# Sequence variants of a minibinder against PaaZ

The starting design was an 86-residue minibinder that rested its second helix and second strand against the bifunctional protein PaaZ from Bacillota.

Target sequence: MKRTEPLMTYEDVDTGDEFLSPSRTVGESDVFQFAGITGDFNELHTSEAFAESTPYGTRIVHGMLTLAIANGLYVRIGIFKNSVFLGIDRWRFLKPVKIGDTICLRLLIEDKRETKDGKRGIIGMKYEVLNQKDEIVADGVLRRMVDKRGTQE

Starting design: GLEELIDELHEEFEEEVAENPGENVELDVTLYFPMGPESWLAMVFLTRMSDLFEPYGADMRLMVVEDEETGRQYLKIEWFAATKKN

Backbone model:
Amino acid sequence: MKRTEPLMTYEDVDTGDEFLSPSRTVGESDVFQFAGITGDFNELHTSEAFAESTPYGTRIVHGMLTLAIANGLYVRIGIFKNSVFLGIDRWRFLKPVKIGDTICLRLLIEDKRETKDGKRGIIGMKYEVLNQKDEIVADGVLRRMVDKRGTQE
Amino acid sequence: GLEELIDELHEEFEEEVAENPGENVELDVTLYFPMGPESWLAMVFLTRMSDLFEPYGADMRLMVVEDEETGRQYLKIEWFAATKKN
Repeated sequence: MKRTEPLMTYEDVDTGDEFLSPSRTVGESDVFQFAGITGDFNELHTSEAFAESTPYGTRIVHGMLTLAIANGLYVRIGIFKNSVFLGIDRWRFLKPVKIGDTICLRLLIEDKRETKDGKRGIIGMKYEVLNQKDEIVADGVLRRMVDKRGTQE
Repeated sequence: GLEELIDELHEEFEEEVAENPGENVELDVTLYFPMGPESWLAMVFLTRMSDLFEPYGADMRLMVVEDEETGRQYLKIEWFAATKKN
């Protein structure tokens, strides 16, 4: 399959730019796979009978699984070919995600600056994870170093 | 080890909440995890803390930091929780 657009570099984005990912429904299989990978079999995520007695009324998705899925949605937007993860600034767990919810990522370019040597760029990427009701269920800023024009492959 | 620390942080927070009804109780914890084979411990910490503190307002920060003298890299994790909503 041929690409219809070139990948972006540091120079191609401006503060305030907004991108929206595809949507993704979070299913029971996602939750059990994440539990198996992490060892987090807390009954909030794995026992419907237990979760019925909580204020949520049903099983909820791991907060960290929501973050992991959000980063996958960033990859599916596909704006930068190569980037180096530098950190997460104030990731907030705002609302529970229930099994069957559909989420997407709204990505905002919050800030950008060049490295001291001017050879690369650092971008603050504001993540807003939206559910099917357009509620923000989690947010935070991920910082990445990205290529400048002429270093992209 | 790490599991015991996590349980202690949660138990101490819950005890303080019970002792101070109606007041804002906060937890502010910073941990460093060496980059490399032990990096998975950061995931354990974040997963367990997010479950235990789900009833409360919580957020976290994660940064890659470097020791200037040795060049060694660490995952610096800051966990914040409070009984009052953010």

The binder's strand paired with the target strand running from F85 to F93, while its helix lay across target D40, H45 and M64. All structures and binding outcomes here were predictions from a modeled interface, not measurements. Each trial edited the best binder so far, termed the parent sequence.

## 1. S50V

With S50V applied, binding was predicted to stay about the same. Serine and valine at this helical position both touched target F93, and the edit was not kept, although binder V64 gained a contact with target F85.

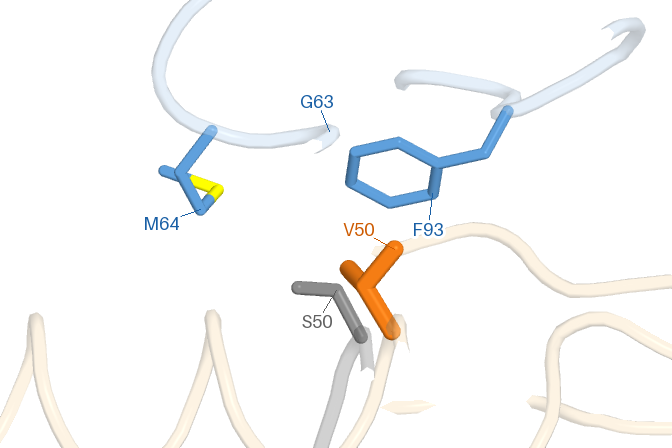
S50V near target G63, M64 and F93, with the old side chain gray, the new one orange and target residues blue. The close-ups each come from a single predicted structure, whose polar contacts are dashed; the text follows the consensus of the predictions, so the two can differ.

## 2. M43F

Predicted binding under M43F was preserved. The helical methionine had leaned on target M64, whereas phenylalanine found no steady partner, suggesting that this contact was dispensable. The parent sequence stood.

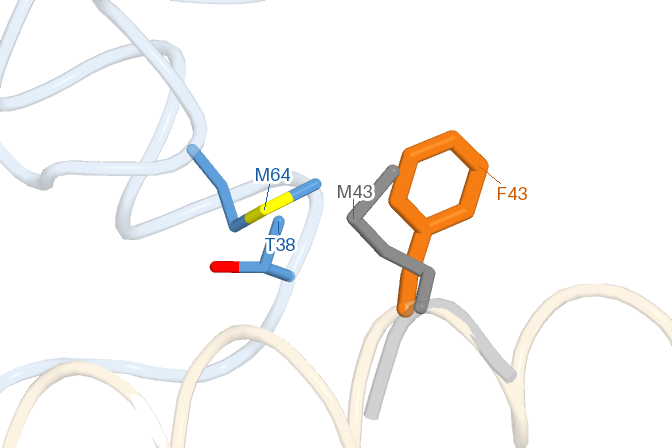
M43F beside target T38 and M64.

## 3. D59P

Set against the parent sequence, D59P was far inferior in computed binding. The aspartate had touched target R90 and R92, forming a salt bridge with R90, but the variant could not be placed reliably. Proline probably distorted this part of the pairing strand.

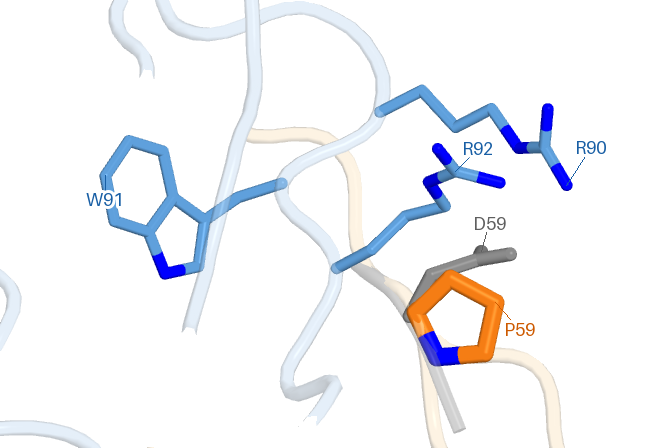
D59P overlaid on the parent pose, with target R90, W91 and R92.

## 4. T47V, S50L and E54Y

When T47V, S50L and E54Y were combined, binding was expected to weaken. Binder T47 and S50 had met target D40 and F93 respectively, and E54, in the following loop, had hydrogen-bonded to target Y56. The new pose was uncertain, and no single edit could be blamed.

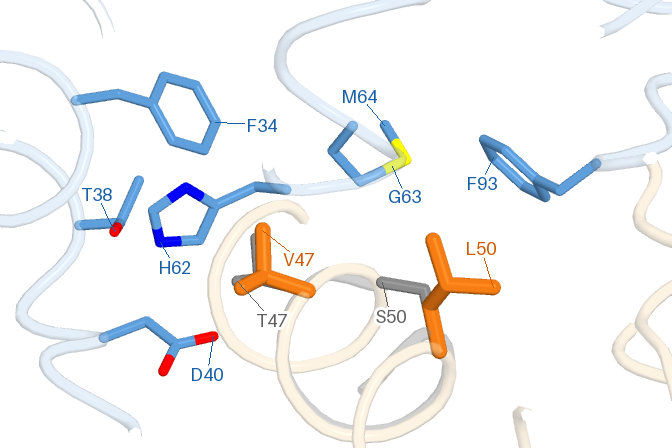
T47V and S50L among target F34, T38, D40, M64 and F93.

## 5. V64P

Modeled binding under V64P was improved. Proline stayed against target L86 but lacked valine's backbone hydrogen bond to it. Binder M60 also lost its backbone bond to target R90, and binder R61 its salt bridge to target D89. These losses did not explain the gain, though proline may have stiffened the strand in a suitable shape. V64P entered the parent sequence.

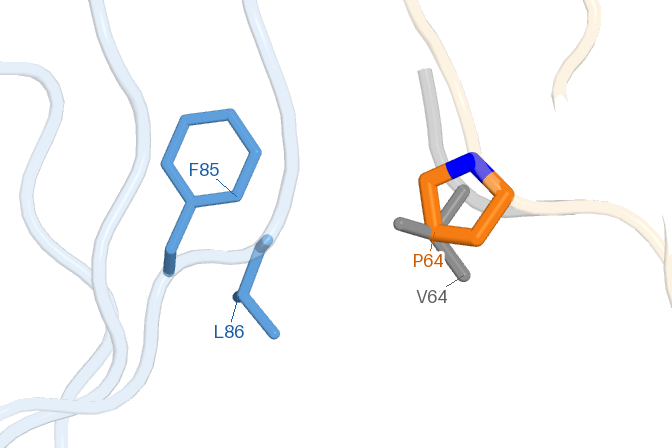
V64P beside target F85 and L86.

## 6. A58E

Compared with the new parent sequence, A58E showed far inferior predicted binding. The alanine had shared a backbone hydrogen bond with target F93, and no dependable pose emerged with glutamate. A larger, charged side chain may have fitted poorly beside that aromatic ring.

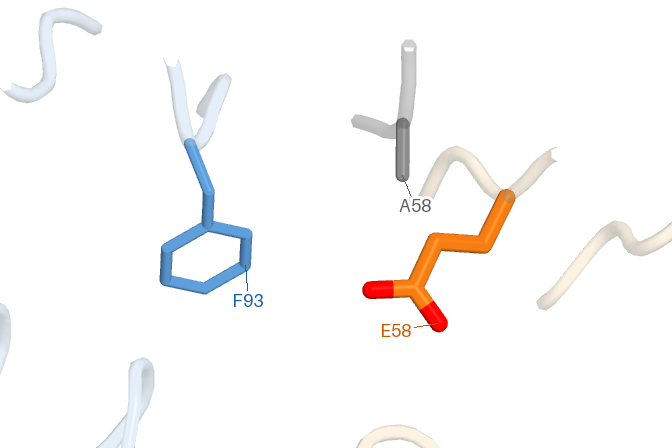
A58E next to target F93.

## 7. D51L

On applying D51L, binding was predicted to weaken sharply, and the binder's placement became doubtful. Although the helical aspartate sat near the like charge of target D40, it had hydrogen-bonded to target H45. That bond, which a leucine side chain cannot make, plausibly outweighed any repulsion.

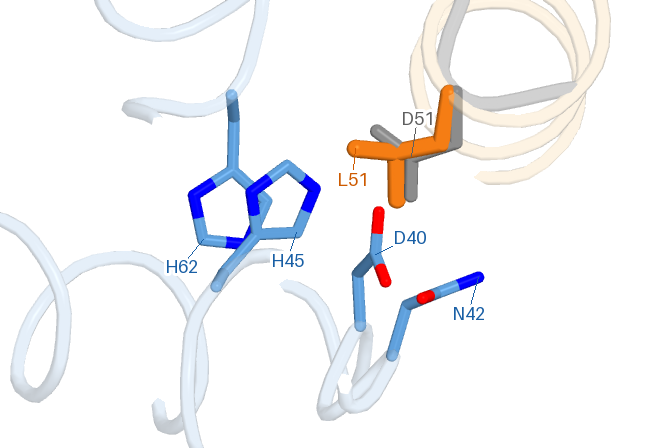
D51L overlaid on the parent pose, with target D40, N42, H45 and H62.

## 8. W79V

Computed binding under W79V was severely impaired. Tryptophan had reached from the binder's third strand to target F93. The variant had no well-defined pose, and valine was probably too short to cover that hydrophobic surface or support the surrounding fold.

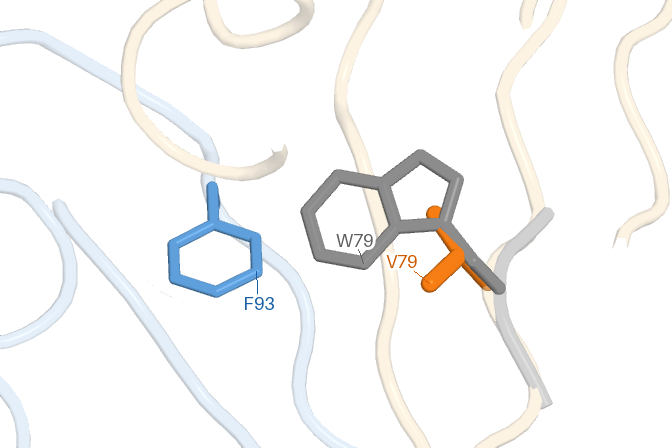
W79V overlaid on the parent pose, with target F93.

## 9. R61E

The R61E variant was inferior to the parent sequence in predicted binding. Both side chains lay against target D89 from the pairing strand, so the likely cost was placing one negative charge beside another.

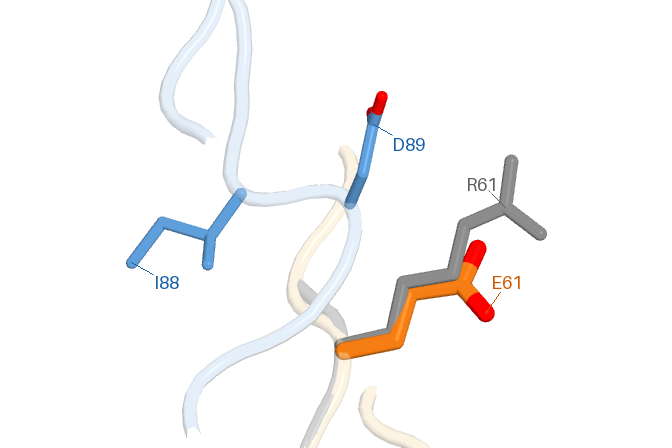
R61E beside target I88 and D89.

## 10. R48D, D59N and L62V

With R48D, D59N and L62V together, binding was expected to weaken. On the helix, D48 put a like charge near target D40, which arginine had only grazed. On the strand, N59 kept target R92 but lost R90, while V62 kept target I88 but lost F85. Any of these changes could have contributed.

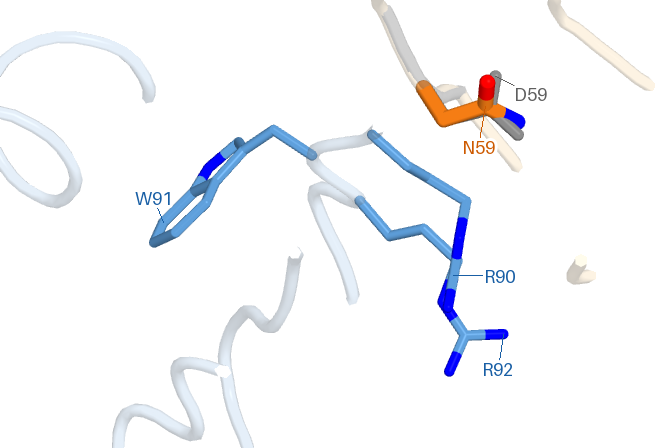
D59N with target R90, W91 and R92.

## 11. L46R

Modeled binding under L46R was greatly impaired, leaving no trustworthy arrangement of the complex. Leucine had rested on target M64 from the helix, and this nonpolar site presumably could not accommodate a long, charged side chain.

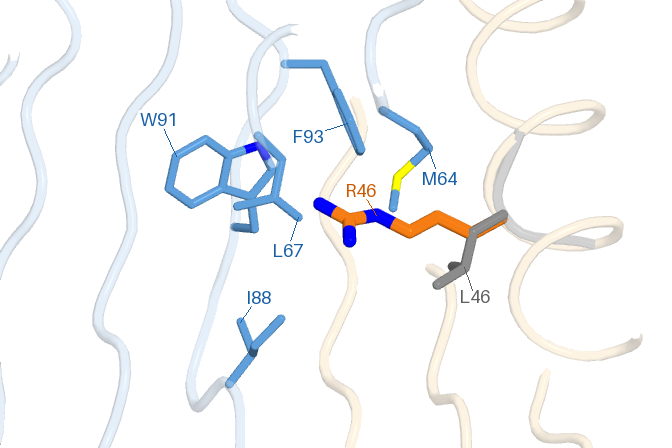
L46R overlaid on the parent pose, with target M64, L67, I88, W91 and F93.

## 12. T47S, E54M and V65E

The variant carrying T47S, E54M and V65E fell below the parent sequence in predicted binding. Binder position 47 traded packing against target D40 and M64 for a hydrogen bond to D40. Methionine at 54 touched target F93 instead of Y56 and I60, and position 65 made no lasting contact before or after. The individual effects were not separated.

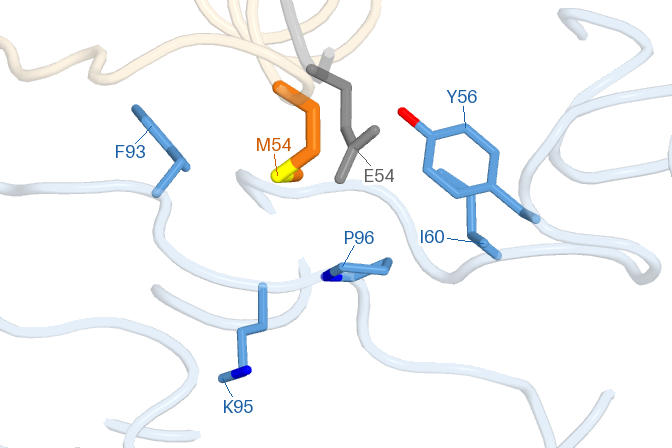
E54M among target Y56, I60, F93, K95 and P96.

## 13. R61Q

When R61Q was applied, binding was predicted to persist essentially unchanged. Glutamine stayed against target D89 and hydrogen-bonded to its backbone, while binder E54 lost its bond to target Y56. Alongside R61E, this suggested that avoiding a negative charge mattered more than supplying a positive one. The parent sequence kept arginine.

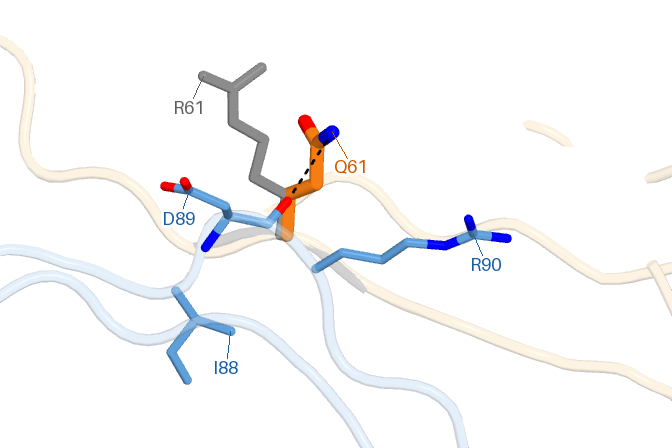
R61Q with target I88, D89 and R90.

## 14. V44S, A58W and D59W

Computed binding under V44S, A58W and D59W was heavily impaired. Binder V44 had only brushed target T38, whereas binder A58 and D59 had engaged the target strand at R90, R92 and F93. Adjacent tryptophans may have crowded the pairing, but the pose was unresolved and the cause was not isolated.

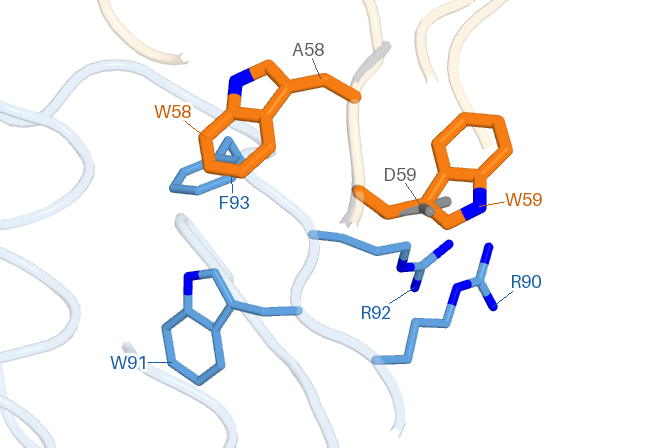
D59W and A58W overlaid on the parent pose, with target R90, W91, R92 and F93.

## 15. D59E

Set against the parent sequence, D59E was superior in predicted binding. Glutamate still touched target R90 and R92, yet the salt bridge to R90 disappeared, so the contacts did not account for the gain. The longer acid may have sat more comfortably near these arginines. D59E was carried forward with V64P.

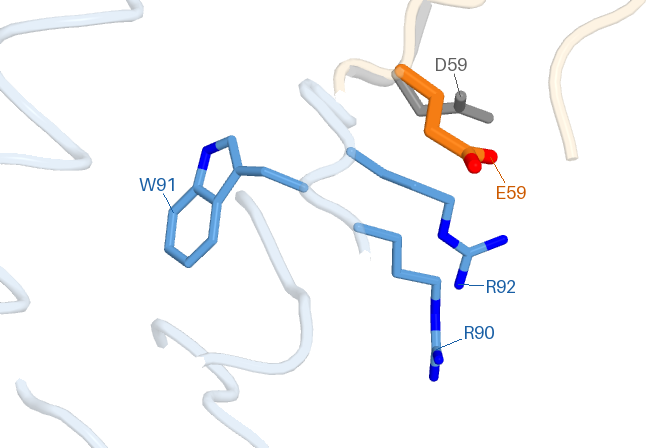
D59E with target R90, W91 and R92.

## 16. M43F

When M43F was applied to the updated parent sequence, binding was expected to remain about level. Here methionine touched only target T38, and phenylalanine added F34 and M64. The wider contact brought no evident benefit, and the edit was not retained.

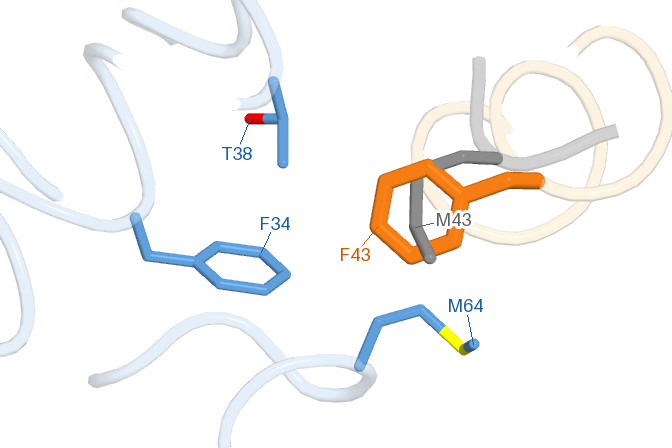
M43F among target F34, T38 and M64.

## 17. M43F, S50A and M60F

Modeled binding under M43F, S50A and M60F was improved. Binder F43 again reached target F34, T38 and M64, and alanine at 50 maintained the contact with target F93. Phenylalanine at 60 kept methionine's contacts with target M64, I88, W91 and F93 and extended to L67. Fuller occupation of this hydrophobic pocket was a plausible reason, although M60F was never tested alone. All three edits joined the parent sequence.

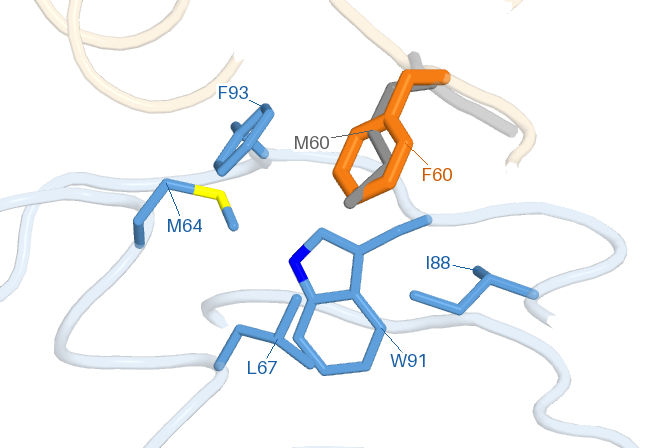
M60F among target M64, L67, I88, W91 and F93.

## 18. E54T, P55G and F60I

The variant with E54T, P55G and F60I was inferior to the parent sequence in computed binding. Threonine still touched target Y56 but lost the hydrogen bond and the contact with target I60. Glycine made a backbone hydrogen bond to Y56, which proline had scarcely met. Isoleucine retained only target W91, so an underfilled pocket may have contributed, as may the altered loop.

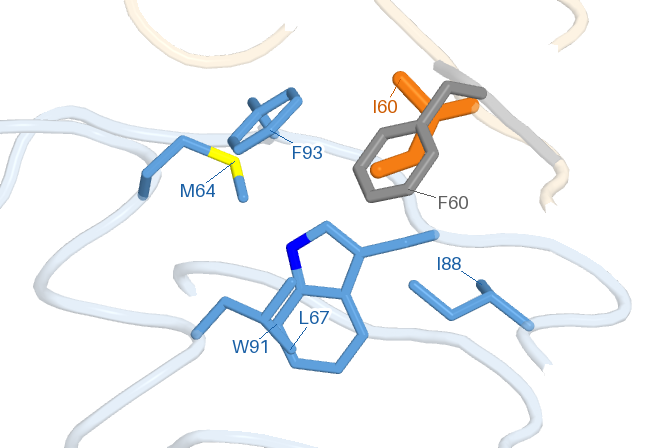
F60I among target M64, L67, I88, W91 and F93.

## The final design and the target's preferences

The best design, from trial 17, carried M43F, S50A, D59E, M60F and V64P. Its predicted binding was far better than that of the starting design, and its interface was modeled with confidence.

Final design: GLEELIDELHEEFEEEVAENPGENVELDVTLYFPMGPESWLAFVFLTRMADLFEPYGAEFRLMPVEDEETGRQYLKIEWFAATKKN

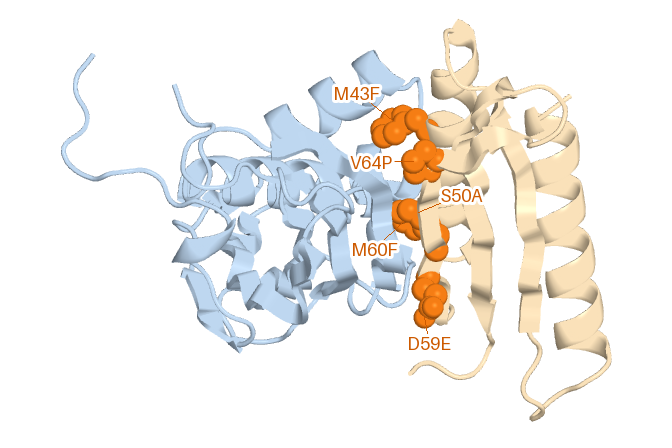
The final complex, with the target pale blue, the binder pale orange and side chains that differ from the start as orange spheres.

The predictions favored a binder strand paired through the backbone at positions 58, 60 and 62 with target F93, W91 and I88. Along that strand they preferred a small alanine at 58, glutamate at 59, arginine or glutamine at 61, and proline at 64. Hydrophobic packing came from binder L46 on target M64 and binder W79 on target F93. Phenylalanine at 60 and leucine at 62 extended it, though their support came only from combined edits. Among polar contacts, the predictions favored binder D51 facing target H45 and, less certainly, binder E54 facing target Y56. Binder positions 43 and 50 tolerated the single edits tried.

The binder changes to avoid, according to the predictions, were proline at 59, glutamate at 58 or 61, arginine at 46, leucine at 51 and valine at 79. Combined edits also cautioned against bulky residues at 58 and 59, an acid at 48, and smaller side chains at 60 and 62.